The target is a lipocalin family protein from Hymenobacter.

Target sequence: MAKSWKMTAVTEKEGSEPAKDIYTDEPACLRDNVYQFQADGVFMMDEGTTRCDQAHPQTRTGTWAQSNSGTMLTATINLSTQPGVEASMEMRGTIESVSATRLVLVDKEATAGVATETRMTFTAQ

Starting nanobody, numbered sequentially along the chain: QVQLQESGGGLVQAGGSLRLSCAASGTIFKDNDMGWYRQAPGKEREFVATIRRSGIRYYADSVKGRFTISRDNAKNTVYLQMNSLKPEDTAVYYCAVEEYGDDYKTYWGQGTQVTVSS

Structure prediction before any mutation:
């Protein structure tokens, strides 16, 4: 977990339909971010080489934790970049797999009786 | 042109729950955020929550832990589940779609009133 991870795929599956790639639809400036889940519970996000907003800091930090007997990962960053703005980012999912080179998080939602699964794949840097 | 249609607002007692929905129609770039803002009388419109297509969620600190945003990408619909409502949550809630095409664009709905009585 303490490695630097780059998100390299995101797929979406709705109901029984085949999973489809939605990663190439993300803005390019969000596809080069690097993430760390440090052992002391510090979560770090680095904007990489391209930023969506030049006023944002290059690196942001927050917290991450595992729950549900270690199967659920939640990461939160406070986004207070301007006075009077209090907001948080949340990334969450069930850890489907983790290895020396690959991390996969699966986030599942059920809306109006339709299950949607989002699968985020990270590759070790 | 993008059109946004909110629903689910209304009057509720403090501690209660409401679920807002917003369906987007028209042509939308797939690079988008969907979200909710609110405006109380005499105040500026403020951020409530936003969700990316990937499922990464952003919340105002005032609603974190009480509100949950979700989206159905196939239907271009965003939802806001509002639990543990407080009188301070009383506002007109606006759906927003932020598009990341050649230029950033924000589309707004007409708003739906949420009123929380003590």
């Amino acid at each position: 977990m303490a490695k630097s991870w780059k998100m390299t795929a995101v797929t979406e599956k709705e109901g029984s339909e085949p999973a489809k790639d939605i990663y190439t639809d993300e803005p390019a400036c969000l596809r080069d971010n690097v993430y760390q889940f440090q052992a002391d519970g510090v979560f770090m996000m680095d904007e990489g080489t391209t930023r969506c907003d030049q006023a944002h800091p290059q690196t942001r930090t927050g917290t991450w934790a595992q729950s549900n007997s270690g199967t659920m990962l939640t990461a939160t960053i406070n986004l207070s970049t301007q006075p009077g703005v209090e907001a948080s980012m949340e990334m969450r999912g069930t850890i489907e797999s983790v290895s020396a080179t690959r991390l996969v998080l699966v986030d599942k939602e059920a809306t109006a009786g339709v299950a949607t699964e989002t699968r985020m794949t990270f590759t070790a840097q | 042109q993008v059109q946004l249609q909110e629903s689910g607002g209304g009057l509720v007692q403090a501690g209660g729950s409401l679920r807002l929905s917003c369906a987007a129609s028209g042509t939308i770039f797939k690079d988008n955020d969907m979200g909710w803002y609110r405006q109380a009388p005499g105040k500026e419109r403020e951020f409530v929550a936003t969700i990316r297509r990937s499922g990464i969620r952003y919340y105002a600190d005032s609603v974190k832990g009480r509100f949950t945003i979700s989206r159905d990408n196939a239907k271009n619909t965003v939802y806001l589940q509002m639990n543990s409502l407080k009188p301070e949550d009383t506002a007109v809630y606006y759906c927003a779609v932020e598009e990341y095409g050649d230029d950033y664009k924000t589309y707004w709905g007409q708003g739906t009133q949420v009123t929380v009585s003590s």

All structures and outcomes here are computed predictions of the binding interface, not measurements.

The first design combines R53→I, R57→W and Y59→F in the binder's CDR2, and predicted affinity decreases. In the parent, R53 forms a salt bridge with target D25, and R57 with target D107 and E109. The backbones of R57 and Y59 also hydrogen-bond to those of target E90 and S88. The variant cannot be placed reliably on the target. Losing two positive charges beside acidic residues is a plausible cause, though no single substitution can be blamed.

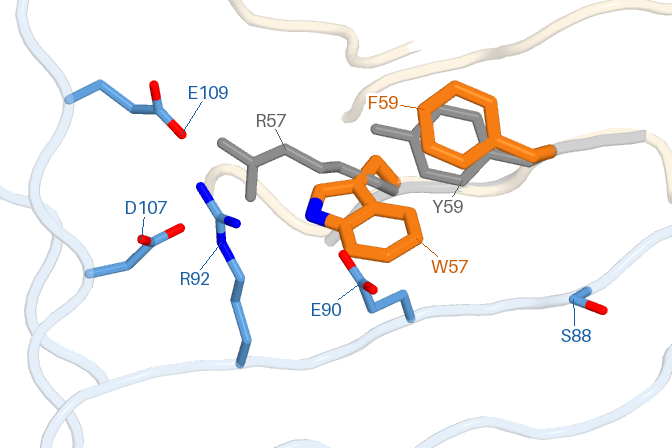
R57→W and Y59→F laid onto the parent's pose near target S88, E90, R92, D107 and E109, with old side chains gray, new ones orange and target residues blue. Here and below, any dashes link polar atoms that lie close in one sampled model; the discussion ignores those that don't recur across predictions.

With D31→Y in CDR1, predicted affinity is higher. The aspartate lies against target D25 and P27 and hydrogen-bonds to the backbone of E26. The tyrosine touches all three and bonds to the backbone of D25 instead. Binder K30 gains a salt bridge to target D25, while binder R52 loses its bridge to target E26. Broader contact with this acidic loop, without a negative charge, may explain the gain. This design becomes the parent.

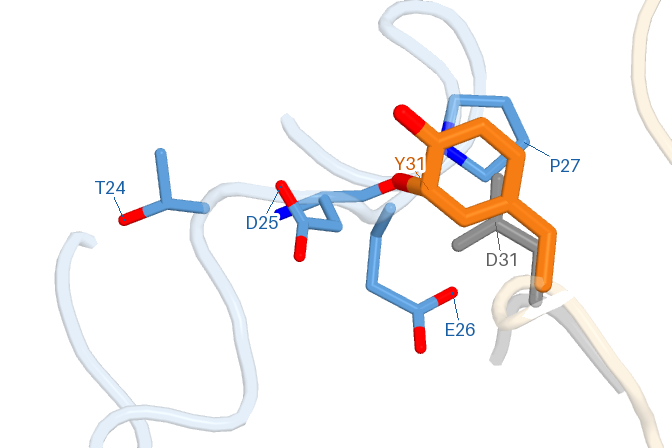
D31→Y beside target T24, D25, E26 and P27.

R53→V in CDR2 comes out far behind in the prediction. In this parent R53 only grazes target I22 and E26, yet the valine design has no dependable binding pose. Such slight contacts do not explain so large a loss, although the arginine's charge may attract the acidic loop even without a steady salt bridge.

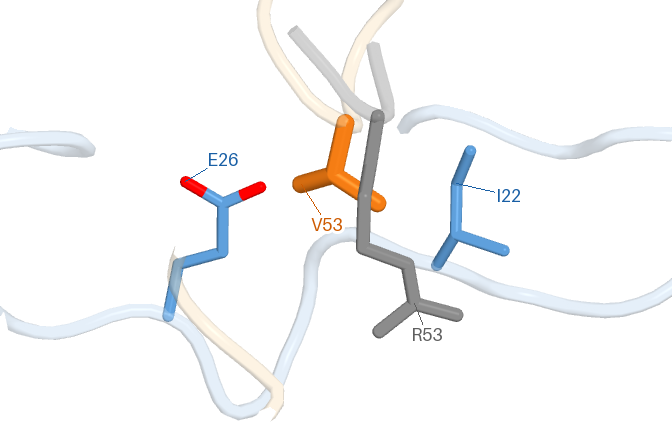
R53→V near target I22 and E26.

For R57→N, also in CDR2, predicted affinity is much lower. The arginine pairs with target D107 and E109, despite the like charge of target R92 nearby, and without it the prediction settles on no clear arrangement. Asparagine could in principle keep the backbone hydrogen bond to target E90, so the loss probably reflects the missing length and charge of the side chain.

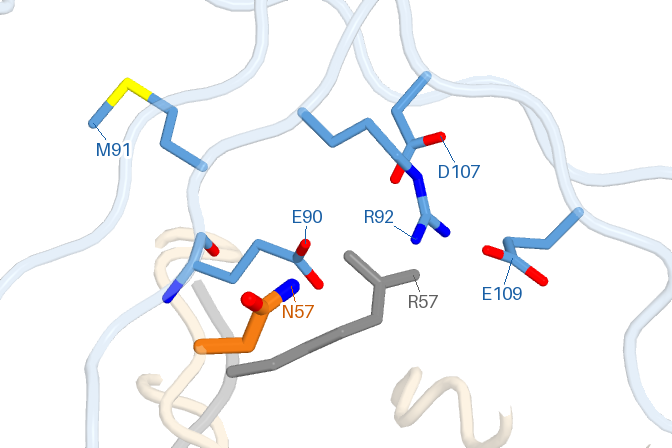
R57→N with target E90, M91, R92, D107 and E109.

Y31→W, R57→Y and Y104→F, one in each CDR, together have a strongly negative predicted effect. In the parent, Y31 lies along target D25 to P27, R57 makes its salt bridges, and Y104 only brushes target C52. The variant's position on the target is uncertain. Removing R57 could be enough to account for this, given the previous design, but the other two substitutions may contribute.

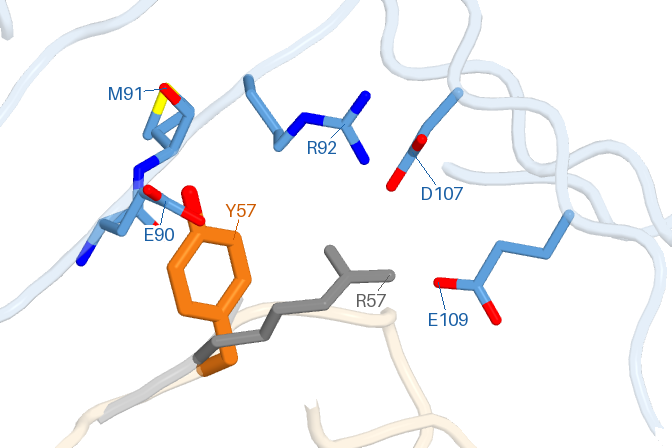
R57→Y laid onto the parent's pose, with target E90, M91, R92, D107 and E109.

A design carrying Y31→E in CDR1 with S54→F and Y58→D in CDR2 is far inferior by the score. The parent's S54 touches target V10, and its Y58 rests on target L79 and M89. No trustworthy complex emerges, so the reasons are tentative. Glutamate brings a negative charge to the acidic loop, aspartate puts another against a hydrophobic patch, and phenylalanine may be too bulky for position 54.

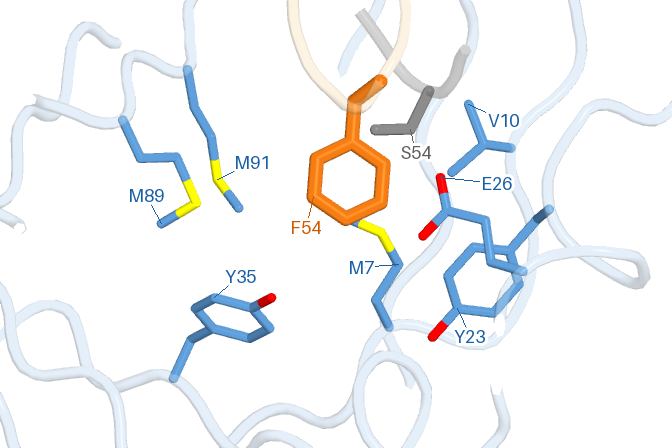
S54→F among target M7, V10, Y23, E26, Y35, M89 and M91.

S54→I on its own increases predicted affinity. Where serine reaches only target V10, isoleucine also contacts I22 and E26, which suggests that the branched hydrophobic side chain fills space the serine leaves open. Binder R53 gains a salt bridge to target E26, while target D25 loses its salt bridge with binder K30 and its backbone hydrogen bond with binder Y31. The substitution is carried forward alongside D31→Y.

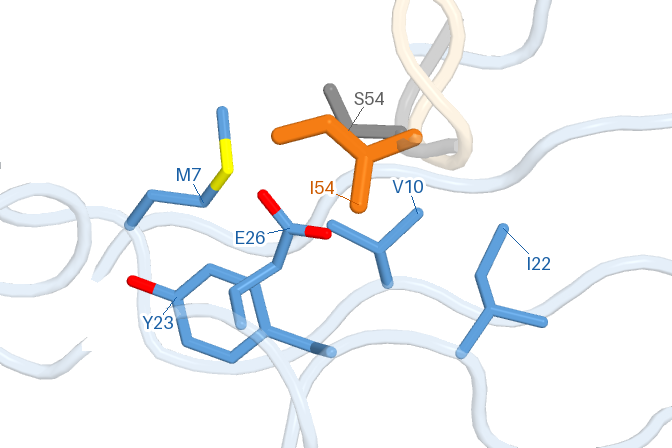
S54→I among target M7, V10, I22, Y23 and E26.

Combining K30→H in CDR1 with I56→F and Y58→F in CDR2 lowers predicted affinity. Histidine gives up the lysine's contact with target D25. F56 meets target M7, Y35 and M91 in place of M89, and the bridge from binder R53 to target E26 disappears. F58 keeps the tyrosine's contacts with target L79 and M89, so the other two substitutions are the likelier causes.

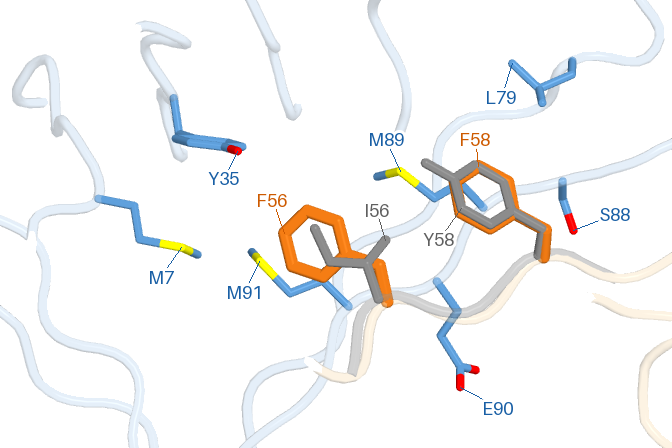
I56→F and Y58→F near target M7, Y35, L79, M89 and M91.

Y104→N in CDR3 leaves predicted affinity about the same. Neither side chain makes a lasting contact with the target, which fits the neutral result. Elsewhere, binder K30 and Y31 regain their bonds to target D25, and binder R53 switches from target E26 to D25, with no evident net benefit. The parent keeps Y104.

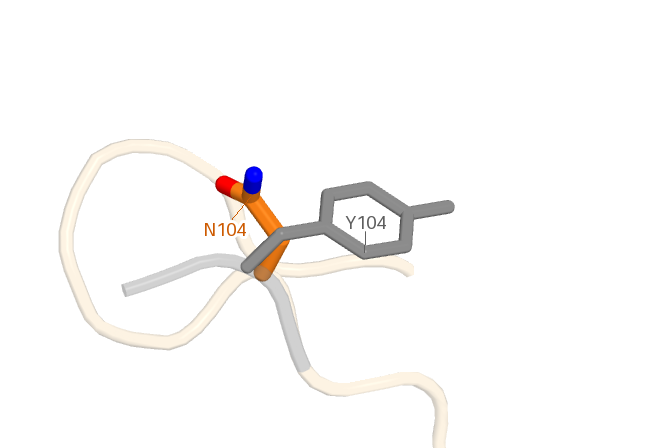
Y104→N, with no target residue close enough to be drawn.

The predicted effect of Y59→W in CDR2 is negative. Like tyrosine, tryptophan makes the backbone hydrogen bond to target S88 and lies against E90. The differences are elsewhere: binder K64 loses contact with target S88 and binder R53 loses its bridge to target E26, although binder K30 gains one to target D25. The larger ring may shift its neighbours without adding useful contact of its own.

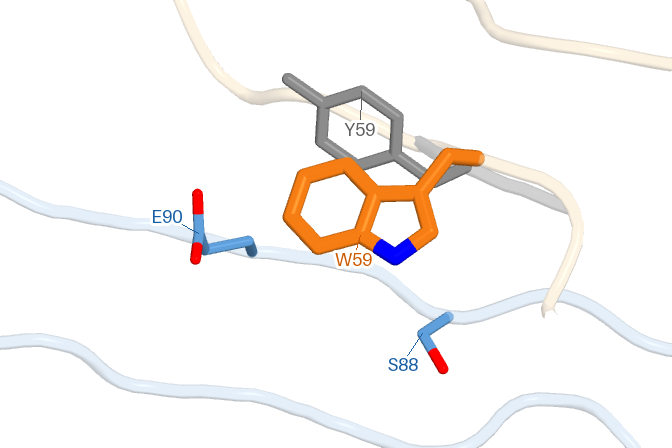
Y59→W beside target S88 and E90.

At the same position, Y59→K comes out behind in the prediction. Lysine keeps the backbone bond to target S88 and replaces the ring's packing against target E90 with a salt bridge. Again binder K64 parts from target S88, and binder R53 loses its bridge to target E26. The new charge pair apparently fails to repay these losses, perhaps because surface salt bridges compete with water.

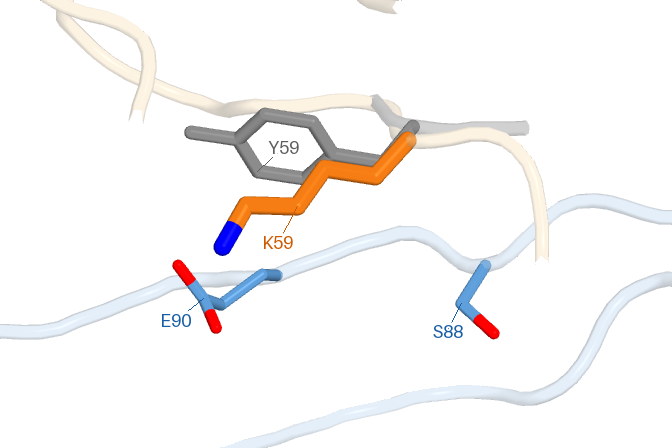
Y59→K beside target S88 and E90.

F29→S and Y31→N in CDR1, together with Y58→F in CDR2, come out ahead in the prediction. Position 29 has no stable target contact before or after. N31 touches only target P27, where tyrosine also touches D25 and E26, and F58 stays on target L79 and M89. Binder R53 moves its salt bridge from target E26 to D25, and framework D72 is no longer close to the like charge of target E12. Less repulsion or a less polar ring at 58 might help, but the contacts do not clearly explain the gain or single out a substitution. All three pass into the new parent.

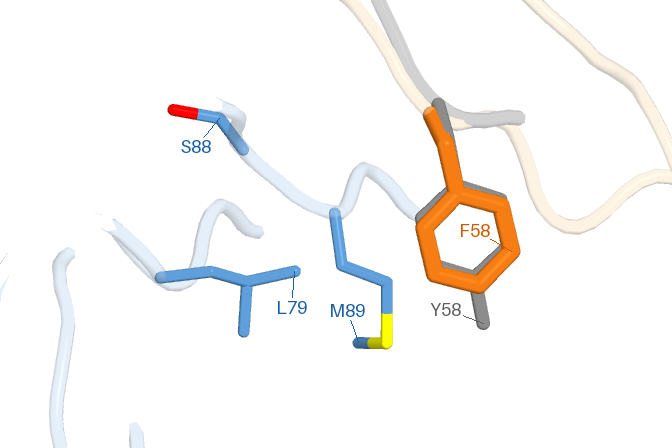
Y58→F with target L79, S88 and M89.

After F58→N, predicted affinity is essentially unchanged. Asparagine keeps the contact with target M89 but loses L79, while binder I56 picks up target M91, possibly in compensation. An aromatic ring therefore seems dispensable here, though the parent retains F58.

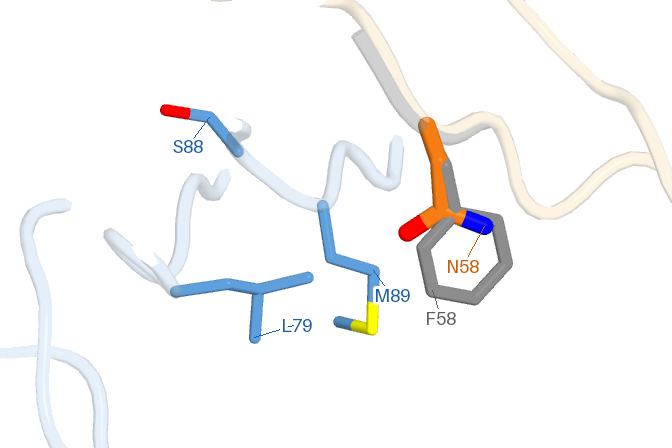
F58→N with target L79, S88 and M89.

With N31→V in CDR1 and R53→I and I54→D in CDR2, predicted affinity decreases sharply. V31 touches target E26 as well as P27, but I53 cannot make the arginine's salt bridge to target D25. D54 loses target I22 and places a negative charge beside target E26. The bridge from binder R52 to target E26, present again in this parent, also goes, as does the packing of binder Y59 against target E90. A poorer charge match with the acidic loop is the likeliest explanation.

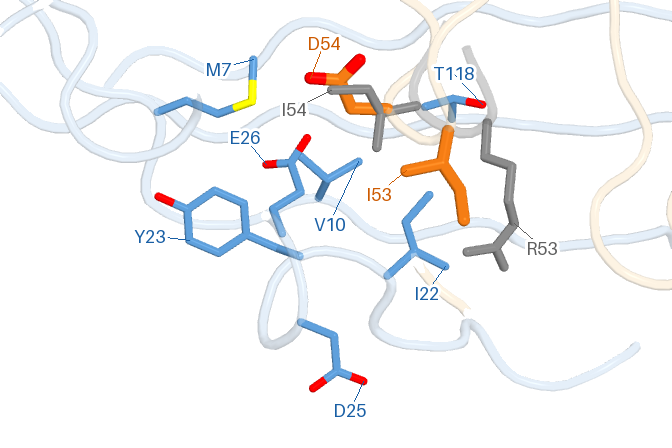
I54→D and R53→I near target V10, I22, D25 and E26.

N31→D, which restores the starting residue in CDR1, is level with the parent by the score. Both side chains simply rest against target P27. A negative charge is thus tolerated here in this parent, which cautions against crediting the earlier D31→Y gain to charge removal alone. N31 stays.

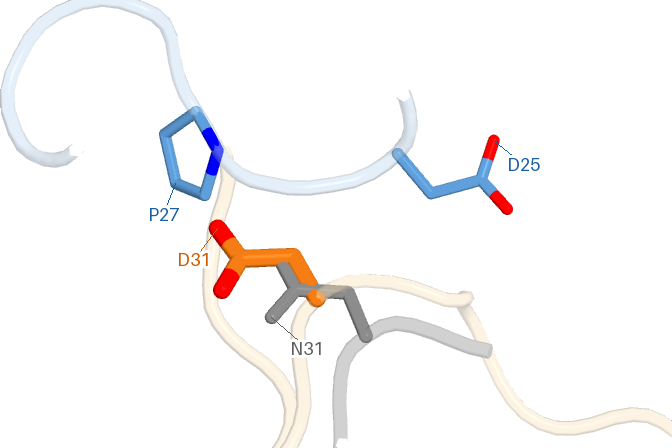
N31→D beside target D25 and P27.

N31→P in CDR1 with R52→D and Y59→N in CDR2 makes little difference to predicted affinity. Proline keeps the contact with target P27, D52 loses the arginine's bridge to target E26, and N59 keeps the backbone bond to target S88 but leaves E90. Binder R53 switches from target D25 to E26, and binder I54 and I56 gain target M7 and M91 respectively. These gains may offset the losses, which also include the contacts of K30 with target D25 and I54 with target I22. The parent is retained.

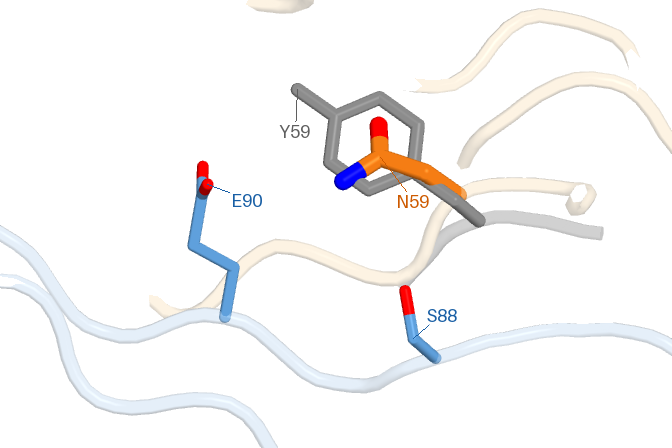
Y59→N beside target S88 and E90.

The best design overall carries F29→S, D31→N, S54→I and Y58→F relative to the start. Its predicted affinity is much higher than the starting nanobody's, and its interface is modelled with moderate confidence.

Final sequence: QVQLQESGGGLVQAGGSLRLSCAASGTISKNNDMGWYRQAPGKEREFVATIRRIGIRFYADSVKGRFTISRDNAKNTVYLQMNSLKPEDTAVYYCAVEEYGDDYKTYWGQGTQVTVSS

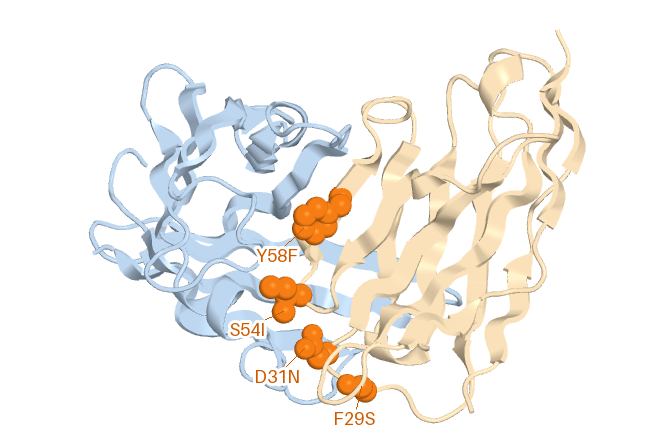
The final complex, with the target pale blue, the binder pale orange and the side chains that differ from the start as orange spheres.

Against this target, the predictions favor an interface carried by CDR2 and the adjoining framework, with the backbones of binder R57, Y59 and D61 paired to target E90, S88 and E86. They favor arginine at 57, facing target D107 and E109, and at 53, facing target D25 and E26. Every design lacking either arginine falls behind, whereas R52 can be replaced in at least one combination. Position 54 does best with a branched hydrophobic side chain, isoleucine, against target V10 and I22. Isoleucine at 56 and an uncharged residue at 58 suit the patch around target M89, and tyrosine is preferred to tryptophan or lysine at 59. Position 31 accepts several side chains that touch target P27, and 104 appears to matter little. The changes to avoid are removing R53 or R57 and, on the weaker evidence of combined substitutions, placing an acidic residue at 54 or 58 or a bulky ring at 54 or 56.